How can a binder grip a surface that mixes small polar side chains, charged groups and only a few hydrocarbon patches? That is the problem posed by this site on a nucleoid-associated protein from Planctomycetota, where strands lie beside a helix and every hydrogen bond must compete with water.

Target sequence: MFKGLGNLGNIASMMGSLQSLPQKIEELNERMKSERVTGSSPCGRVSVTMNGAGQVESVQIEEGLQGSESEQAVMEATNEAGASAKELFASSIRDMTSEMDLNLPGMDGILSSLTGR

The binder is a 125-residue nanobody with this starting sequence: QVQLQESGGGLVQAGGSLRLSCAASGRTSSIYAMGWFRQAPGKEREFVATIKLRLGSTYYTDSVKGRFTISRDNAKNTVYLQMNSLKPDDTAVYYCAAVLSYDFLPGKEEYYDYWGQGTQVTVSS

Co-folded model of the target and the binder:
Amino acid sequence: MFKGLGNLGNIASMMGSLQSLPQKIEELNERMKSERVTGSSPCGRVSVTMNGAGQVESVQIEEGLQGSESEQAVMEATNEAGASAKELFASSIRDMTSEMDLNLPGMDGILSSLTGR
Amino acid sequence: QVQLQESGGGLVQAGGSLRLSCAASGRTSSIYAMGWFRQAPGKEREFVATIKLRLGSTYYTDSVKGRFTISRDNAKNTVYLQMNSLKPDDTAVYYCAAVLSYDFLPGKEEYYDYWGQGTQVTVSS
Repeated sequence: MFKGLGNLGNIASMMGSLQSLPQKIEELNERMKSERVTGSSPCGRVSVTMNGAGQVESVQIEEGLQGSESEQAVMEATNEAGASAKELFASSIRDMTSEMDLNLPGMDGILSSLTGR
Repeated sequence: QVQLQESGGGLVQAGGSLRLSCAASGRTSSIYAMGWFRQAPGKEREFVATIKLRLGSTYYTDSVKGRFTISRDNAKNTVYLQMNSLKPDDTAVYYCAAVLSYDFLPGKEEYYDYWGQGTQVTVSS
């Protein structure tokens, strides 16, 4: 039943990991600005490229698409890109916490809720 | 490494139905989307349908909309293509393909990282 030394070591290691967390989050945010996702309309005629921080970087509209049809397709592609960016962000958080050896109970459920699974 | 195995192809009369299956194995957690392409004799391989596994978003080429339905069973790492109202023009080898990247266009085969061996679908008049 003696767990005292192991517990102190685990607590110290976790505190060290948590103390580096602000810097790791800053690094993650910078990486999100450089990472890309693409959302496409269901018709396939519009695509939107967005970075992991949610900024639209390009919109490509098939020649000849006009009026309300183009507006609908742009909306659909943009929403899909946004959903993809949220998924990329959640995946990146999981990778970061794994690299830090920071196994928080319930993290997968929290991240799934944030992406709207 | 990811391996894809198609099944469900065969011979069917026009107007009939078939369901194709594609089971993924190996590092399946890395797969973002799975889809189907087809190649008729003497023609280039063309896009049929794709589904983003976690998001559920689906994409179809125009000639199959309303007749084909792509679906997924993530617990079995399997996607399905339900093909209804089949026409002789649907005759082709159907290939399953998988994408690992969030930055891909569903209809462009160069974005697909892994491919199955194909299954023959023949629709007779």

All structures and binding effects described here are computed, and experiments might tell a different story. Residues are numbered sequentially along each chain, not by an antibody scheme. Every substitution is in the binder, and each mutant is made from and compared with the current lead, the best design so far.

In the CDR3 loop, Asp103 lies against target Arg36 and hydrogen-bonds to target Thr38. What does Asp103→Tyr do?

Prediction: The substitution is expected to be helpful, and this mutant becomes the current lead. Tyr103 rests on target Arg36, Thr38 and Thr49, while the backbone of binder Phe104 gains a hydrogen bond to Thr38. The broad ring probably covers the strands better than a short carboxylate.

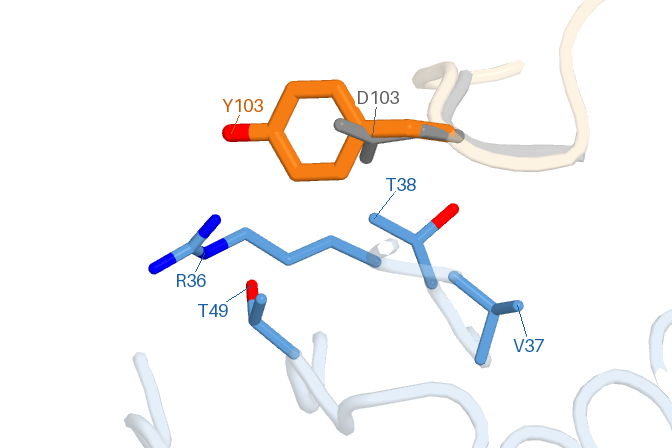
Asp103→Tyr, with the old side chain in gray, the new one in orange, and target Arg36, Val37, Thr38 and Thr49 in blue. Here and below, any dashes link polar atoms that lie close in one sampled model; a bond that most other predictions lack is treated as absent in the text.

Leu55 in CDR2 touches target Ala83 and Ser84, and binder Phe104 makes that backbone bond to Thr38. How does Leu55→Phe/Phe104→Tyr fare?

Prediction: It scores far below the current lead. The binder shifts, placing Phe55 on target Glu87 and Leu88 and bonding the Tyr104 backbone to target Ser47 and Gln60. Binder Lys52 loses its salt bridge to target Glu80. Added bulk may displace the loops, though either substitution could be responsible.

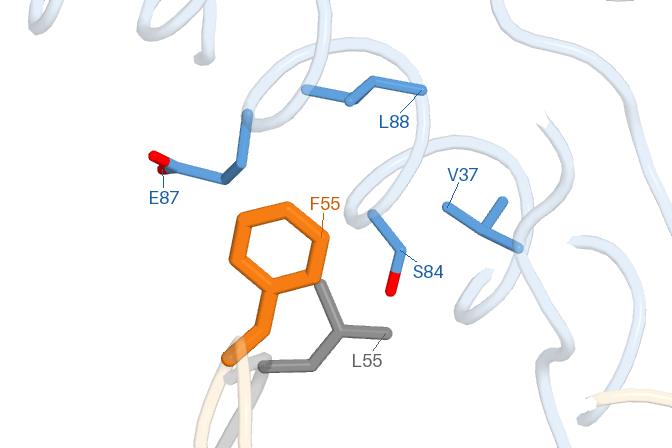
Leu55→Phe near target Ser84, Glu87 and Leu88, with the old binder laid onto the new pose.

Arg54 in CDR2 forms a salt bridge with target Glu87, while Tyr103 covers the target's strands. What follows from Arg54→Tyr/Tyr103→Asn?

Prediction: By the model, this mutant is much less likely to bind. Tyr54 meets target Glu87 and Arg117 without the salt bridge. Asn103 makes the same contacts as the original aspartate, and the binder's Phe104 backbone bond disappears. Undoing the earlier gain plausibly contributes, but the two effects are not separated.

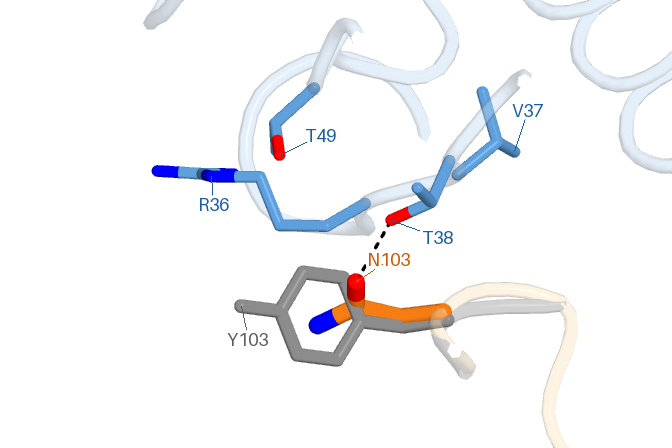
Tyr103→Asn beside target Arg36, Val37, Thr38 and Thr49.

Tyr102 in CDR3 nestles against target Val37, Glu87 and Leu88, and its backbone hydrogen-bonds to that of target Thr38. What is the effect of Tyr102→Pro?

Prediction: It is modelled as very harmful, and no reliable bound arrangement emerges. Proline removes the aromatic ring, lacks a backbone NH and constrains the loop, so it may disrupt packing and backbone pairing together.

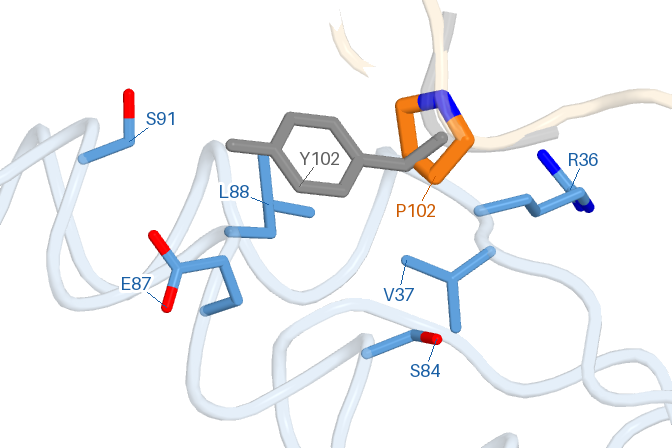
Tyr102→Pro laid onto the earlier pose, near target Val37, Glu87 and Leu88.

Pro106 in CDR3 only grazes target Ser40. How does Pro106→Phe compare?

Prediction: The mutant is inferior by the score. Phe106 reaches target Ser40 and Gly44, but the binder shifts, and its Tyr32 and Lys52 trade hydrogen bonds to target Ser84 for bonds to the strands. The local gain seems to come at the expense of the fit along the helix.

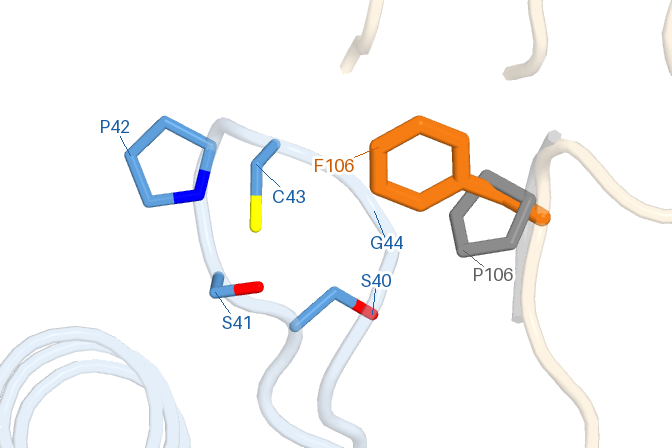
Pro106→Phe near target Ser40 through Gly44, with the old binder laid onto the new pose.

Leu100 in CDR3 has no lasting contact with the target, whereas Tyr102 spans its strand and helix. What happens with Leu100→Asp/Tyr102→Pro?

Prediction: The pair scores far below the current lead, and the binder cannot be placed with confidence. Pro102 alone does the same, so little can be learned about Asp100.

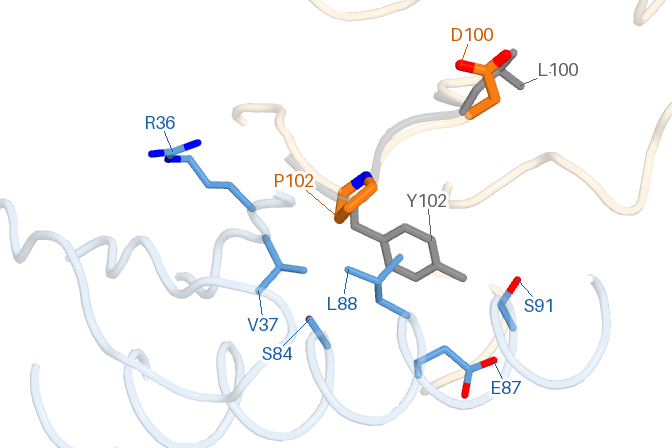
Leu100→Asp/Tyr102→Pro laid onto the earlier pose, near target Val37, Glu87 and Leu88.

Tyr59 in CDR2 leans on target Ser40 and hydrogen-bonds to target Glu80, and Tyr103 lies over target Arg36, Thr38 and Thr49. Where does Tyr59→Glu/Tyr103→Trp stand?

Prediction: Binding is much less likely, according to the model. The nanobody takes a different pose, with Glu59 making no stable contact and Trp103 lying among target residues such as Ala90, Arg94 and Leu111. Repulsion between Glu59 and target Glu80, or the larger ring at 103, could disfavor the original placement.

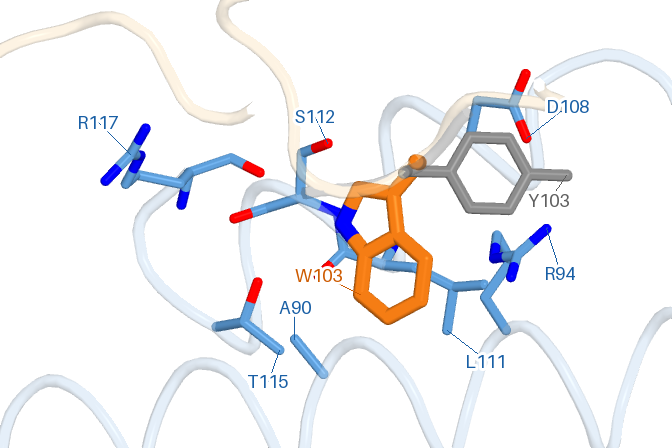
Tyr103→Trp near target Ala90, Arg94, Leu111 and Ser112, with the old binder laid onto the new pose.

What if Pro106, with its light touch on target Ser40, gives way to a polar residue in Pro106→Asn?

Prediction: This scores below the current lead. Asn106 still only brushes Ser40, and binder Tyr103 loses its packing against target Thr38. Since phenylalanine also loses ground here, proline may serve mainly to shape CDR3.

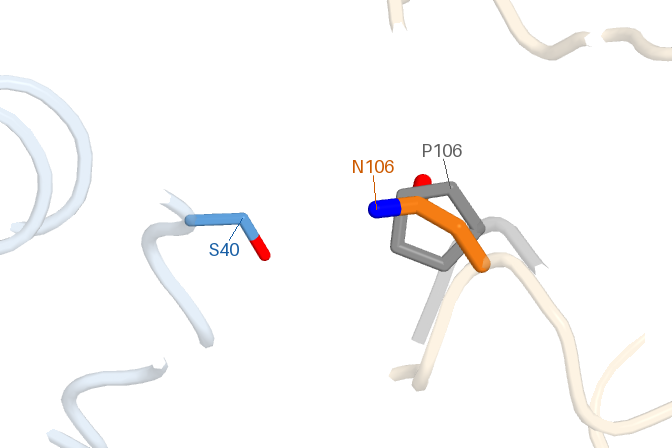
Pro106→Asn beside target Ser40.

The Tyr102 ring contacts target Val37, Glu87 and Leu88. What comes of Tyr102→Glu?

Prediction: The substitution is expected to be harmful. In a shifted pose, Glu102 touches target Val37 and Thr38 and has a backbone hydrogen bond to Thr38, but leaves the helix. A carboxylate is probably a poor neighbor for the target's acidic Glu87 and nonpolar Leu88.

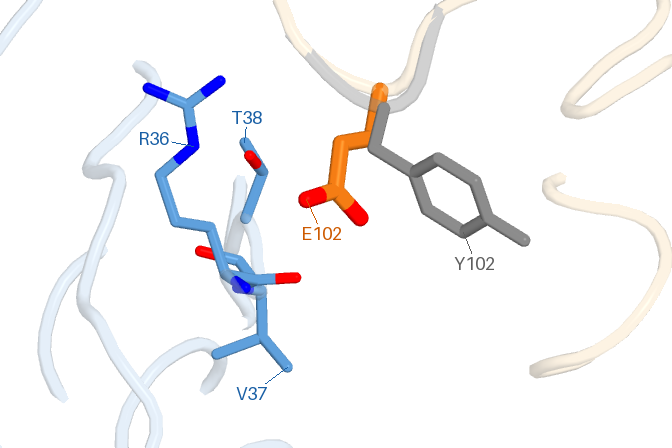
Tyr102→Glu near target Arg36, Val37 and Thr38, with the old binder laid onto the new pose.

Against the same three target residues, what does removing the hydroxyl with Tyr102→Phe do?

Prediction: It is modelled as harmless, scoring about level with the current lead, which keeps tyrosine. Phe102 retains the packing and the backbone pairing with target Thr38, suggesting that the hydroxyl adds little.

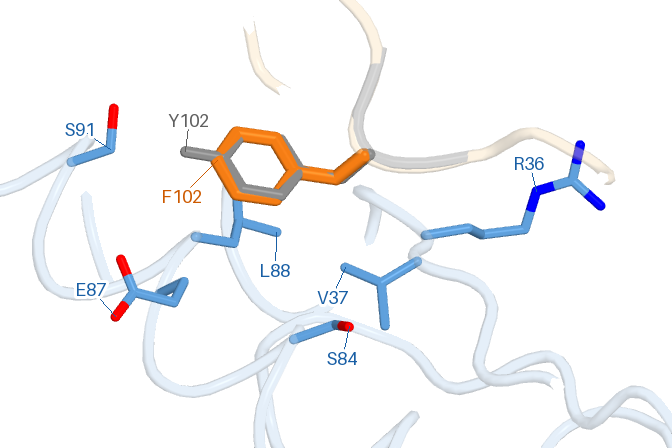
Tyr102→Phe beside target Val37, Glu87 and Leu88.

Arg54 pairs with target Glu87, and Tyr59 links target Ser40 and Glu80. How does Arg54→Ser/Tyr59→Pro perform?

Prediction: By the score, it is greatly inferior. Ser54 hardly reaches target Glu87 and Arg117, and Pro59 merely skims target Pro42. Both side chains appear too short to replace the lost interactions, although their shares of the loss are unknown.

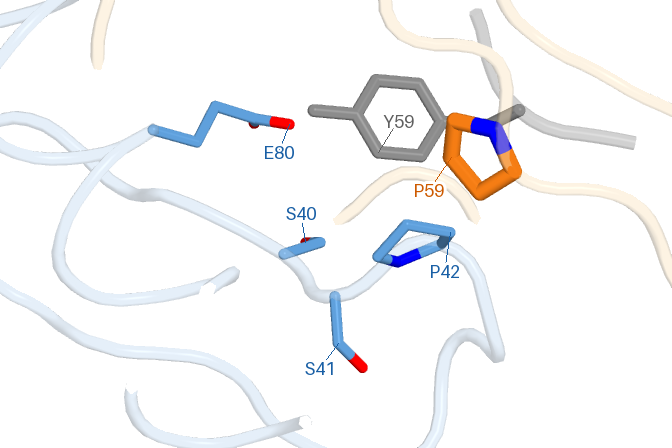
Tyr59→Pro near target Ser40, Pro42 and Glu80.

Tyr32 in CDR1 hydrogen-bonds to target Ser84, and Tyr103 sits on target Arg36, Thr38 and Thr49. What results from Tyr32→Leu/Tyr103→Lys?

Prediction: The model makes this mutant less likely to bind. Leu32 has no consistent partner, Lys103 moves to target Ser58 and Gln60, and in the shifted pose binder Arg54 loses its salt bridge. Lysine may sit poorly beside the target's positive Arg36, but its effect is not isolated.

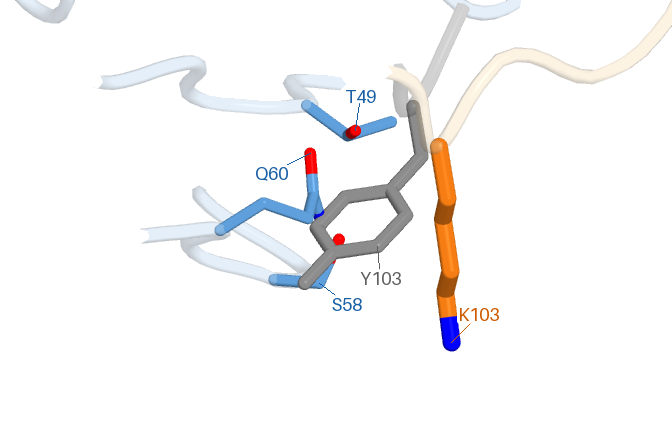
Tyr103→Lys near target Thr49, Ser58 and Gln60, with the old binder laid onto the new pose.

Tyr102→Met replaces the ring lying on target Val37, Glu87 and Leu88 with a flexible nonpolar chain. What is the outcome?

Prediction: It scores below the current lead. Met102 keeps the same partners and backbone bond, so the contacts alone do not explain the drop. A rigid, flat ring may simply fit better.

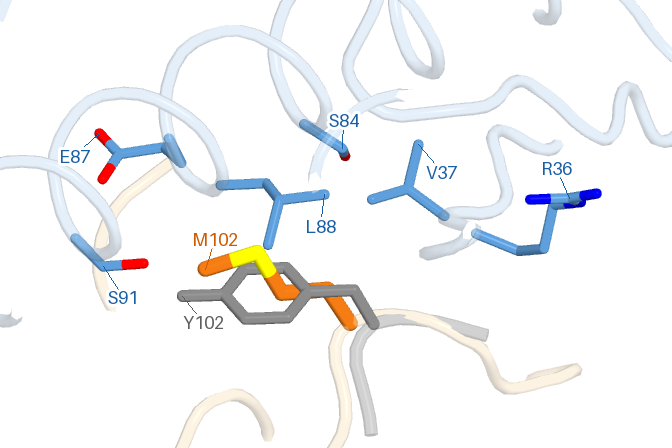
Tyr102→Met beside target Val37, Glu87 and Leu88.

Binder Tyr102 and Phe104 both bond to target Thr38 through their backbones, and Tyr102 also reaches the helix. What does Tyr102→Asp/Phe104→Tyr bring?

Prediction: The combination is expected to be very harmful, with no dependable pose. Aspartate may share glutamate's mismatch at 102, but Tyr104 has also appeared in another poorly scoring pair and could contribute.

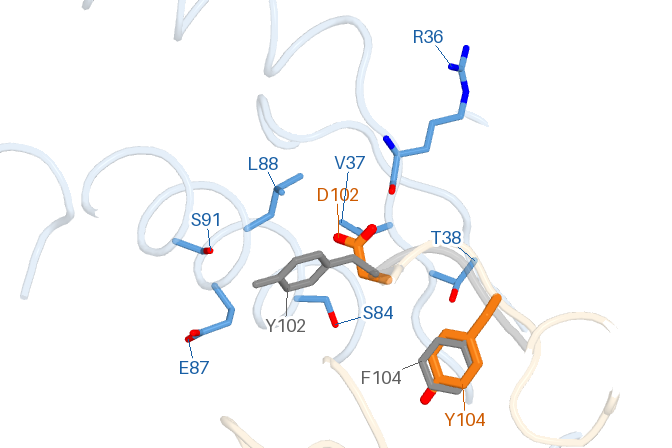
Tyr102→Asp/Phe104→Tyr laid onto the earlier pose, near target Val37, Thr38, Glu87 and Leu88.

Tyr32 bonds to target Ser84, and Arg54 makes the salt bridge to target Glu87. How does Tyr32→Arg/Arg54→Tyr fare?

Prediction: It is superior by the score and becomes the current lead, with both substitutions joining Tyr103. Arg32 only grazes target Ser91. Tyr54 lies against target Ser84 and Glu87, hydrogen-bonds to Ser84 and makes a backbone bond to target Arg117. Binder Leu55 gains contact with target Glu80, while binder Lys52 loses its bond to Ser84.

Tyr54 may be taking over the old role of Tyr32 while covering more of the helix. Yet it scores poorly alongside Asn103, so context seems to matter, and neither substitution can be credited alone.

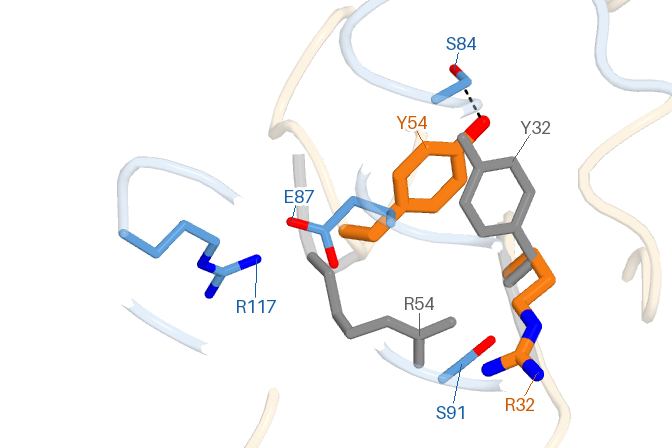
Tyr32→Arg/Arg54→Tyr beside target Ser84, Glu87, Ser91 and Arg117.

Lys52 in CDR2 now bonds to the backbone of target Thr38 as well as forming a salt bridge with target Glu80. What does Lys52→His do?

Prediction: The mutant scores below the current lead. His52 makes only marginal contact with target Glu80 and Ser84, and extra packing by binder Tyr54 and Pro106 does not compensate. Shorter and mostly uncharged, histidine probably cannot link strand and helix as lysine does.

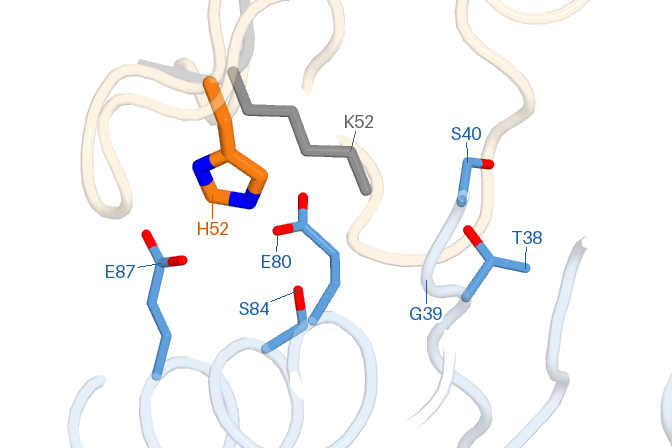
Lys52→His near target Thr38, Glu80 and Ser84.

Tyr59 still meets target Ser40 and Glu80, and Tyr102 meets target Val37, Glu87 and Leu88. What is the effect of Tyr59→Val/Tyr102→Val?

Prediction: By the model, binding becomes far less likely. The pose shifts, with Val59 on target Gly44 and Val102 on target Arg36 and Thr49, while binder Lys52 and Leu55 stop packing against target Glu80. The valines probably lack the reach to engage strand and helix together, though neither is tested alone.

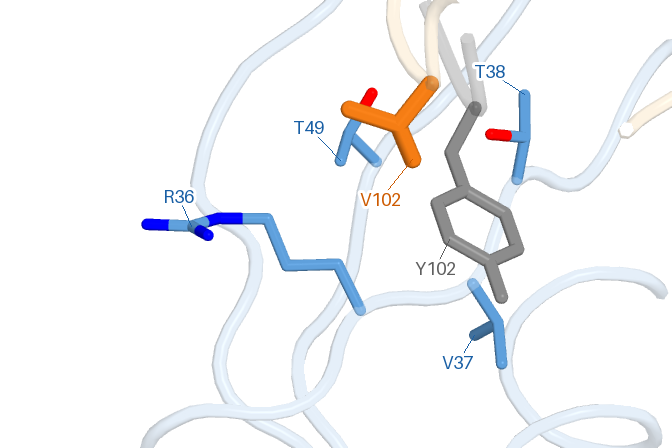
Tyr102→Val near target Arg36, Thr38 and Thr49, with the old binder laid onto the new pose.

The best design overall is Tyr32→Arg/Arg54→Tyr/Asp103→Tyr. It scores far above the starting nanobody, and its interface is predicted with moderate confidence.

Final sequence: QVQLQESGGGLVQAGGSLRLSCAASGRTSSIRAMGWFRQAPGKEREFVATIKLYLGSTYYTDSVKGRFTISRDNAKNTVYLQMNSLKPDDTAVYYCAAVLSYYFLPGKEEYYDYWGQGTQVTVSS

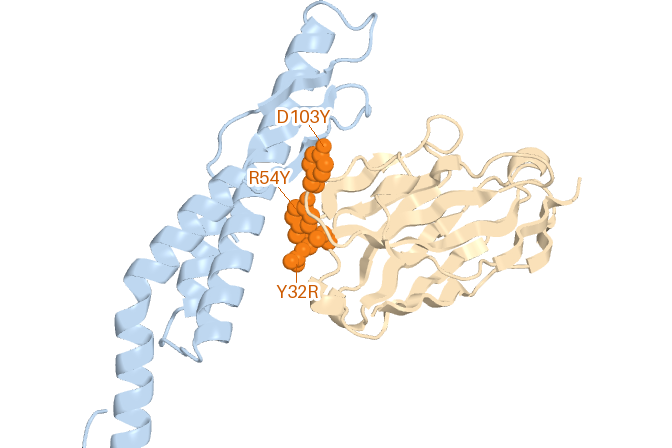
The final complex, with the target in pale blue, the binder in pale orange and the side chains that differ from the start as orange spheres.

The predictions favor a binder that holds the target's strands and helix at once. In CDR3, that means an aromatic ring at 102, either tyrosine or phenylalanine, against target Val37, Glu87 and Leu88. Tyrosine at 103, the only improvement traced to a single substitution, covers target Arg36, Val37, Thr38 and Thr49. The backbones at 102 and 104 hydrogen-bond to target Thr38, and proline is preferred at 106.

In CDR2, the favored arrangement surrounds target Glu80 with a positive charge from Lys52, hydroxyls from Ser57 and Tyr59, and nonpolar packing from Leu55. Binder Tyr54, introduced together with Arg32, covers target Ser84 and Glu87.

The predictions disfavor proline at binder position 102 especially, along with acidic or flexible side chains there, histidine at 52, and phenylalanine or asparagine at 106. Replacing binder Tyr59, Tyr103 or Phe104 also looks risky, although that evidence comes only from paired substitutions. New contacts deserve caution when they move the binder, since every mutant here that changes the pose scores below the design it comes from.